# Nanobody substitutions against a Companilactobacillus ABM domain

The target was an ABM domain-containing protein from Companilactobacillus, possibly a single domain of it.

Target sequence: MSTFAQYRSITGIYEPKNTFYSLTYLKLNADQAKLFEDKLFSTRSYSFNSNATAVLQKRESPREYLIIKTFPEVTQIKAWQKLLQEEIQQQIQGTTEEDFGFFSKAYSVID

Starting nanobody: EVQLVESGGGLVQPGGSLRLSCVGSGRTFSDYSVGWYRQAPGQEPEFLARIYANGNTKYADSVKGRFTISRDLAKSTVYLQMDYLKPEDTAVYYCNAFNFLSLDDAWGQGTQVTVSS

The predicted pose of the binder on its target:
């Protein structure tokens, strides 16, 4: 079974031409997940970028997500991961039960 | 899709002030987080300040008390007010907009700030 078989795409376009990718795991509580998905789907007027950030949702656990973005250079990933973490904290933080789970890793498409 | 244009850079004496503008094309910035970065030749880019979609702000310690980020959503513009400028502030200044709807960002082309006697 492939690593991503447990997930389904809910937004975005995966761009395979870049050499590196960031994989960010996100686990949310019910209020956070509702807010996250409401923001992702709030309008159709925005178009997705060809630098393709894709969001996947775990099939058996619908409040677990993977966020994938590709990069031409590995040096761009660390800044992206920090920006993404801060944006998620600012947009969906503030539930009463717990902080969200957040973990990011950099990968080479070739490896 | 948003395109960003920075302006307001230039030559200023030490102790002087400048206000940079980041103008977004298309839709308003109400759904965007906008930040300012700078890069001097041979240096890594440095985060300066960010204003989030909810209106919250964050500043790097190196510029707290001297730089102020603000926005005018009606004009799709984010400002960086820079006071008490020093020669060490000389750099190209870039704005960056993050769109939570696509979980992606965009960069402007940059504006030169030079602080010199």
């Amino acid at each position: 079974m492939s690593t991503f078989a447990q997930y389904r795409s809910i937004t975005g376009i995966y761009e395979p031409k870049n050499t590196f990718y960031s994989l960010t795991y996100l686990k949310l509580n019910a209020d956070q997940a509702k807010l996250f998905e409401d923001k992702l789907f709030s309008t159709r007027s925005y178009s997705f970028n060809s630098n393709a950030t894709a969001v996947l949702q775990k099939r058996e656990s619908p409040r677990e997500y993977l966020i994938i973005k590709t990069f031409p250079e590995v040096t761009q990933i660390k800044a992206w991961q920090k920006l993404l973490q801060e944006e998620i904290q600012q947009q969906i933080q503030g539930t009463t039960e717990e902080d969200f789970g957040f973990f990011s890793k950099a990968y080479s498409v070739i490896d | 899709e948003v395109q960003l244009v920075e302006s307001g850079g230039g030559l200023v004496q030490p102790g002087g002030s400048l206000r940079l503008s980041c103008v977004g094309s298309g839709r308003t910035f109400s759904d965007y987080s906008v930040g300012w970065y700078r890069q001097a030749p041979g240096q890594e880019p440095e985060f300066l300040a960010r204003i989030y979609a909810n209106g919250n702000t964050k500043y790097a310690d190196s510029v707290k008390g001297r730089f102020t980020i603000s926005r005018d959503l009606a004009k799709s513009t984010v400002y960086l007010q820079m006071d008490y400028l020093k020669p060490e502030d000389t750099a190209v200044y870039y704005c960056n907009a993050f769109n939570f709807l696509s979980l992606d960002d965009a960069w402007g082309q940059g504006t030169q700030v030079t602080v010199s006697s």

Residues were numbered sequentially along each chain, not by an antibody scheme. Nothing was measured at the bench; all structures and outcomes came from a predictive model.

The target's site included a helical face from W80 to I92, neighboring helix residues F36, K39 and L40, strand residues I67 and K69, and loop residues between S42 and T53. The nanobody's CDR1 and CDR2 met polar residues on the helical face, while CDR3 supplied most of the hydrophobic contact.

## CDR3 and its surroundings

The first candidate, F100L, underperformed the starting design in silico. The binder's phenylalanine had rested against target F36, K39, I88, Q91 and I92, whereas leucine kept only K39 and I92, probably because it was too small to span the patch. Binder L103 also lost target L40, though it gained a backbone hydrogen bond to W80.

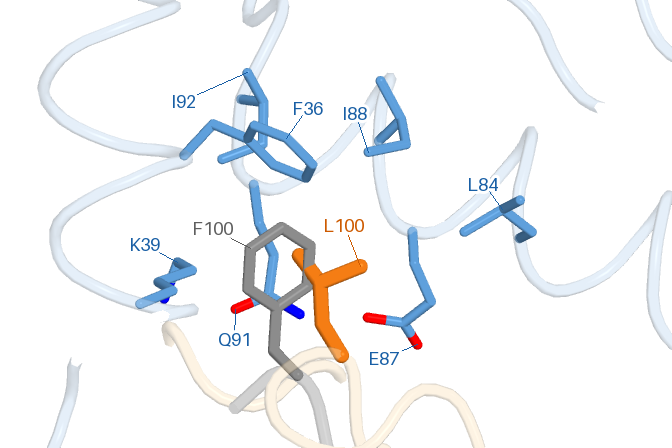
F100L near target F36, K39 and I92, with the old side chain gray, the new one orange and target residues blue. Throughout, dashed lines are the polar contacts of just the one model drawn; the text goes by what most predictions agree on, which may be fewer bonds.

L103T was predicted to be severely damaging. Leucine had contacted target F36, L40, T53 and I67, with a backbone hydrogen bond to T53. Threonine yielded no reliable complex, perhaps because a short, polar side chain could not fill this largely hydrophobic pocket.

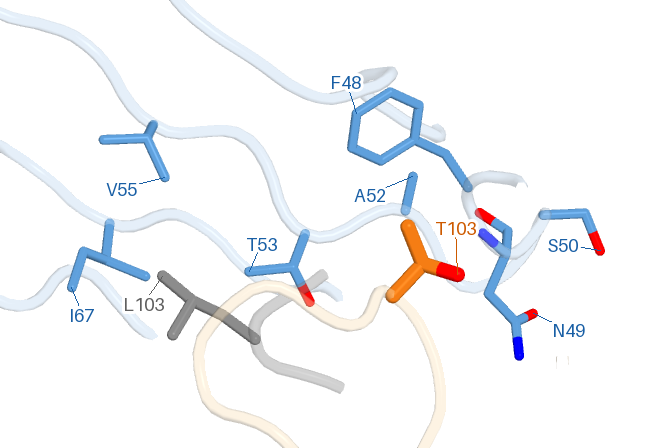
L103T overlaid on the earlier pose, near target T53, V55 and I67.

With F98W, predicted affinity decreased sharply. The phenyl ring had lain against target W80, L83, L84 and E87. The variant could not be placed with confidence, suggesting too little room for an indole.

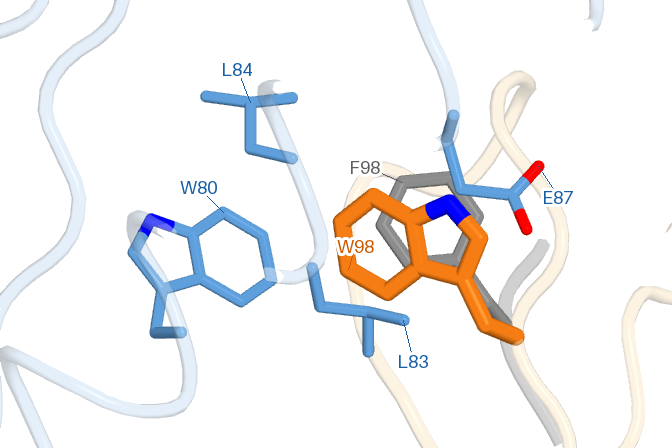
F98W beside target W80, L83, L84 and E87.

L101V was predicted to be neutral, so the starting design remained the current lead. Leucine had leaned on target K39, while valine only grazed K39, L40 and S42. That packing apparently contributed little.

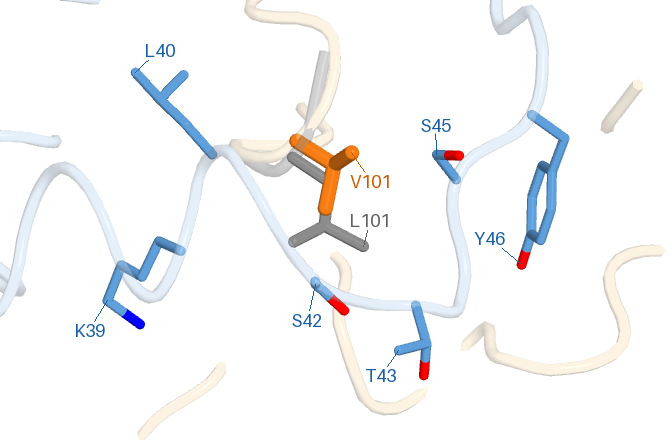
L101V near target K39, L40 and S42.

A candidate pairing N56Q in CDR2 with L103Y was predicted to bind far worse. In the lead, binder N56 hydrogen-bonded to target Q90 and L103 occupied the hydrophobic pocket. No dependable pose emerged, and the effects of the two substitutions could not be separated.

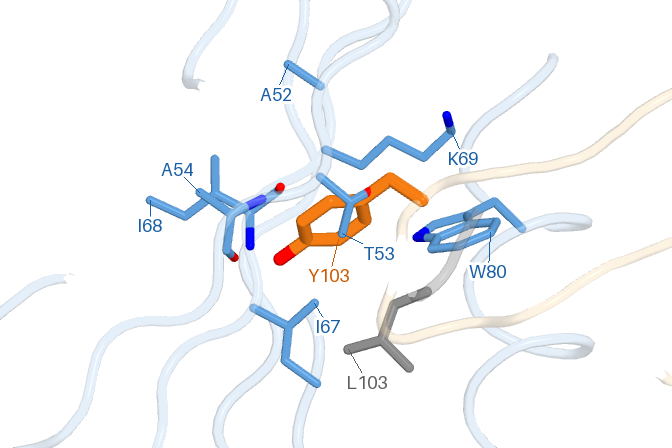
L103Y overlaid on the earlier pose, near target T53, I67 and W80.

L103F underperformed the current lead in silico. The ring kept target T53 and I67 and reached V55 and W80, but gave up F36, L40 and the backbone hydrogen bond. Shape seemed to matter here as well as hydrophobicity.

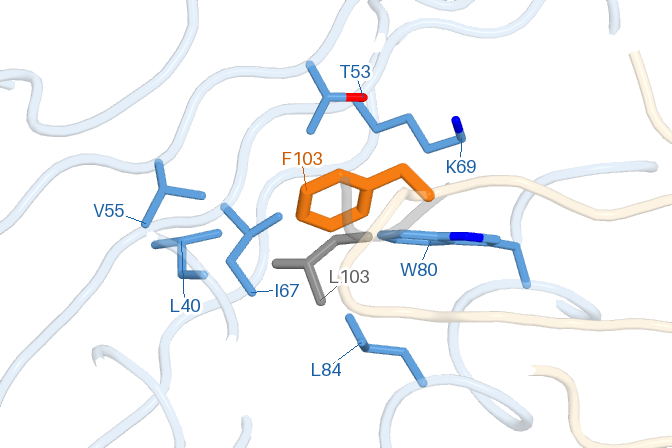
L103F among target T53, V55, I67 and W80.

L101E increased predicted affinity and became the current lead. In place of leucine's contact with target K39, glutamate lay against S42, hydrogen-bonded to it and formed a salt bridge with R44. A carboxylate plausibly suited this polar, basic loop better than leucine or valine had.

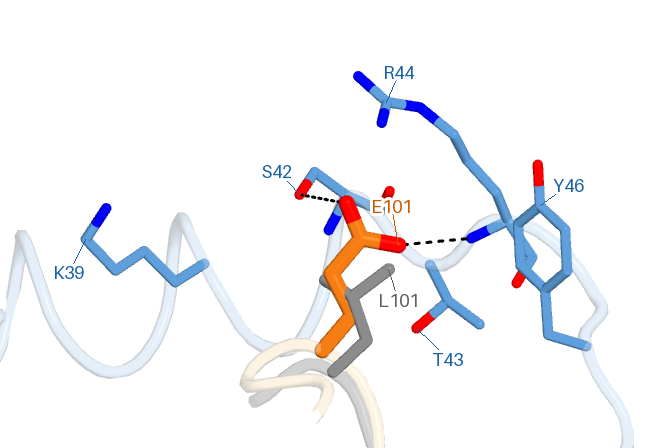
L101E near target K39, S42 and R44.

On that background, F98I was predicted to be strongly deleterious. Isoleucine retained target W80, L83 and E87 but missed L84. Binder R50 also lost its salt bridge to target E87, and binder N54 its hydrogen bond to the Q90 backbone, so the flat ring may have helped seat CDR2.

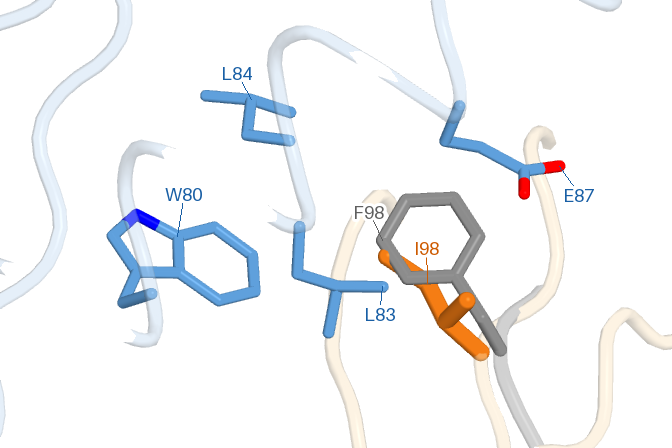
F98I beside target W80, L83, L84 and E87.

F98R fell far below the current lead in silico and gave no trustworthy pose. A flexible, charged side chain probably made a poor replacement for the ring against target W80, L83 and L84, even with acidic E87 nearby.

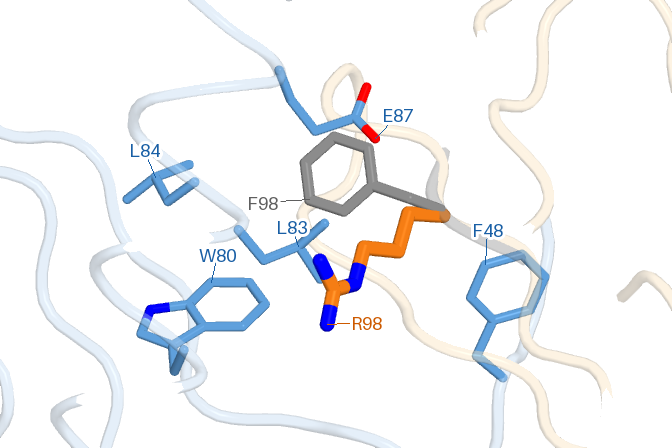
F98R overlaid on the earlier pose, near target W80, L84 and E87.

The F100W candidate was predicted to bind worse. Tryptophan preserved most of phenylalanine's contacts and added a hydrogen bond to target E87, but lost I92. Taken with F100L, this suggested a patch sized for phenylalanine.

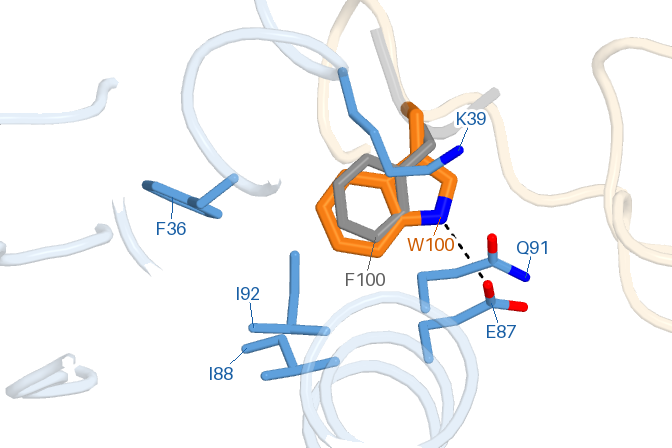
F100W among target F36, E87, Q91 and I92.

## Around target L83 and E87

S33R, in CDR1, was predicted to be highly damaging. Serine had hydrogen-bonded to target E87. Arginine could in principle pair with that glutamate, but no convincing complex was obtained, possibly for lack of space.

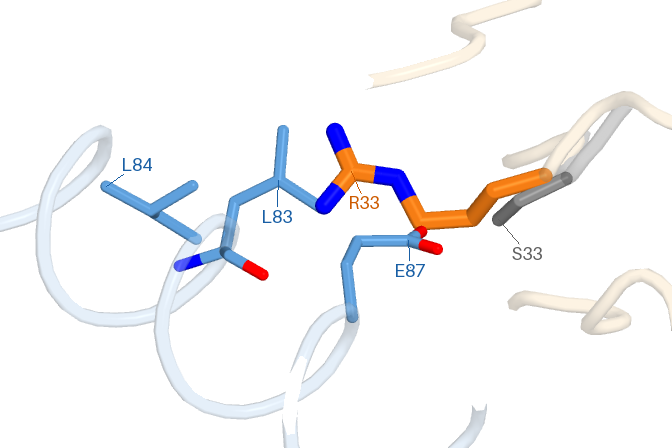
S33R overlaid on the earlier pose, near target L83, L84 and E87.

Predicted affinity decreased with N96M, at the base of CDR3. Asparagine had scarcely reached target L83, whereas methionine packed against it. The contacts did not explain the decline.

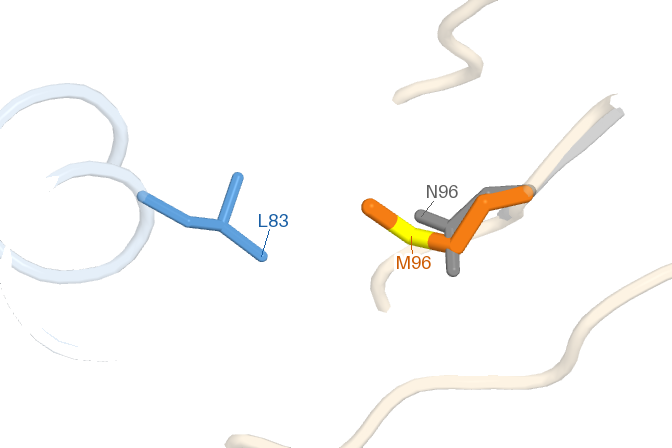
N96M beside target L83.

R50K, in CDR2, was predicted to be deleterious. Lysine maintained the salt bridge to target E87 but lost arginine's packing against L83, and the hydrogen bond from binder N56 to target Q90 disappeared. Charge alone was apparently insufficient.

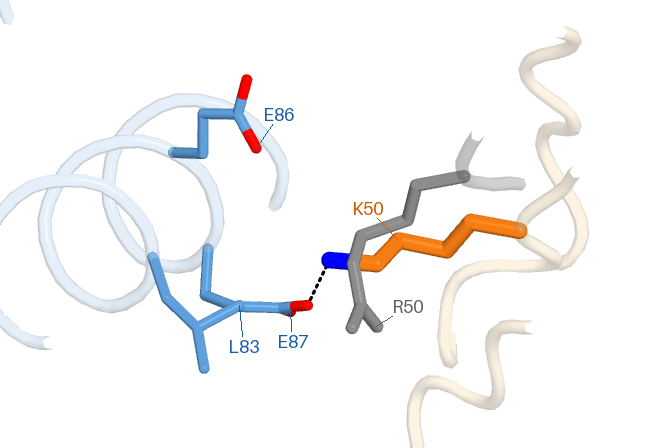
R50K near target L83, E86 and E87.

The next candidate combined Y52F with D105W and outperformed the current lead in silico, so both substitutions were carried forward. Binder F52 stayed against target E86, E87 and Q90 without tyrosine's hydrogen bond to E86. Where binder D105 had contacted only target W80, tryptophan spread across K69, F71, Q76, A79, W80 and L83.

Elsewhere, binder framework residue E44 gained contact with target T75, binder K58 no longer sat close to the like-charged target K82, and binder N54 lost its hydrogen bond to the Q90 backbone. The surface covered by the indole was a plausible source of the gain, but neither substitution was tried alone.

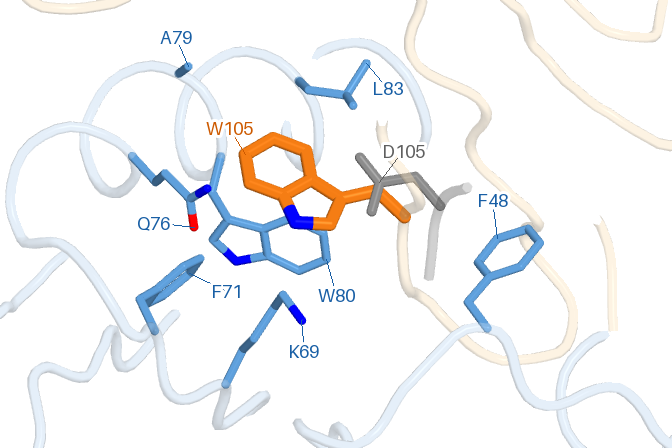
D105W among target K69, F71, Q76, A79, W80 and L83.

## CDR3 and CDR1 contacts

Together, F100V and L103R greatly decreased predicted affinity. The original residues had shared target F36 and covered hydrophobic side chains including L40, I67, I88 and I92. The variant's placement was uncertain; shrinking one residue, charging the other or both could have been responsible.

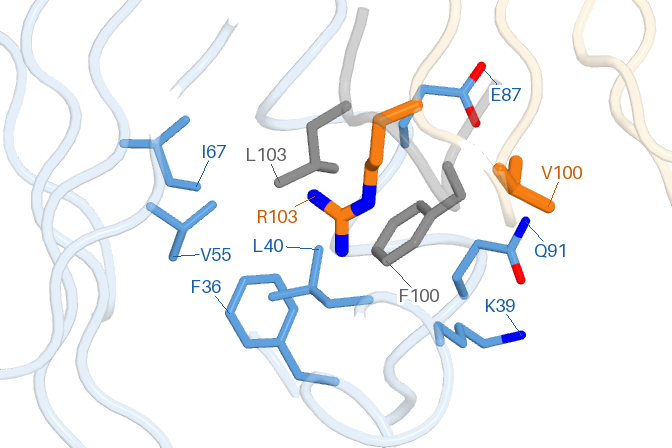
L103R and F100V overlaid on the earlier pose, near target F36, L40, I67 and Q91.

D31W, in CDR1, was predicted to be tolerated, with no clear change, and was not retained. A salt bridge with target R44 gave way to packing against the same arginine, perhaps an even trade.

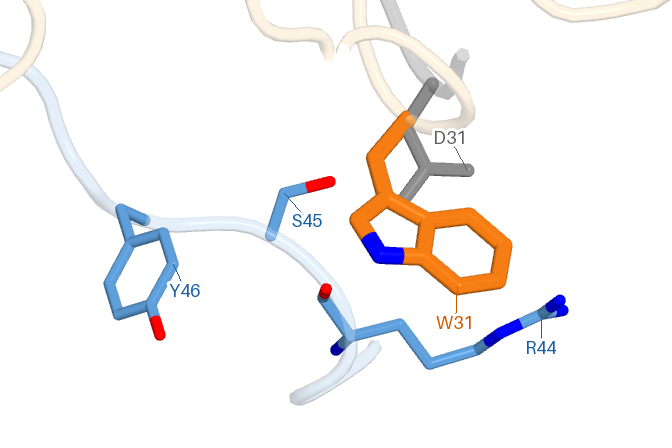
D31W near target R44, S45 and Y46.

With S33L, the nanobody was predicted to bind much worse. Leucine lacked the hydroxyl that had bonded to target E87, and no reliable pose was found. As with arginine, added bulk may have crowded the helix.

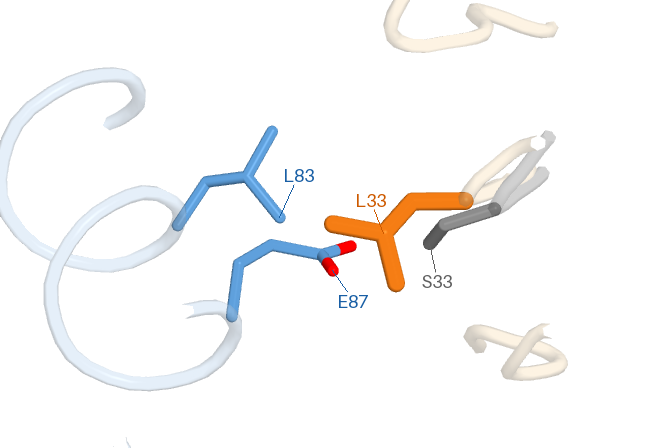
S33L overlaid on the earlier pose, near target L83 and E87.

Combining F98I with D104Q was predicted to be very deleterious. Isoleucine lost target L84 and E87, and binder L103 lost target F36. Glutamine exchanged the salt bridge to target K69 for hydrogen bonds to T53 and K69 and contact with F48. Because F98I alone had caused a large predicted drop on an earlier lead, the effect of D104Q remained unresolved.

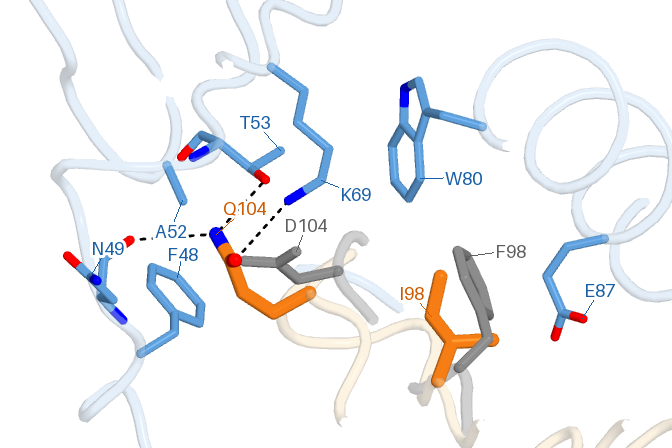
D104Q and F98I near target F48, T53, K69, W80 and E87.

## The whole interface

The best design carried Y52F, L101E and D105W. It far outperformed the starting nanobody in silico, with a modelled interface of moderate confidence.

Final sequence: EVQLVESGGGLVQPGGSLRLSCVGSGRTFSDYSVGWYRQAPGQEPEFLARIFANGNTKYADSVKGRFTISRDLAKSTVYLQMDYLKPEDTAVYYCNAFNFESLDWAWGQGTQVTVSS

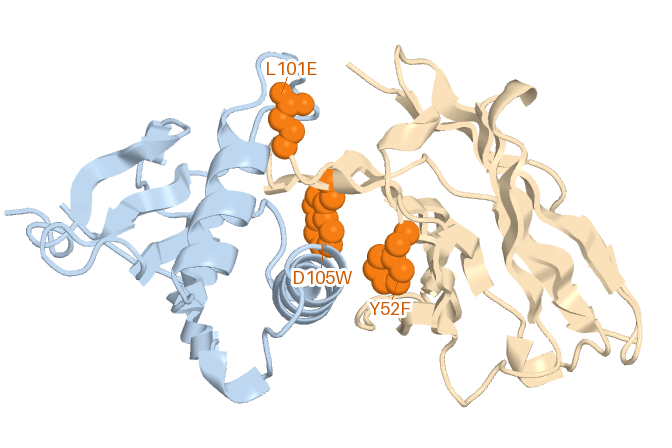
The final complex, with the target pale blue, the binder pale orange and the side chains from Y52F, L101E and D105W as orange spheres.

The predictions favored a closely fitted hydrophobic core in CDR3: F98 against target W80, L83 and L84, F100 against target F36, I88 and I92, and L103 against target F36, L40 and I67. Every candidate altering these positions fared worse, whether the replacement was smaller, larger or charged.

Around that core, they favored a small hydrogen-bonding serine at binder position 33 and arginine at 50, both directed at target E87. Bulky residues at 33, lysine at 50 and methionine at 96 were best avoided. Binder N56, K58 and D104 kept polar links to target Q90, E86 and K69, respectively, though their individual value was not isolated.

Predicted gains came from outside the core. Glutamate was preferred at binder position 101, where the final model kept its hydrogen bond to target S42, although target R44 paired with binder D31 instead. A broad aromatic side chain at binder position 105, covering the surface around target F71 and W80, was favored in combination with phenylalanine at 52.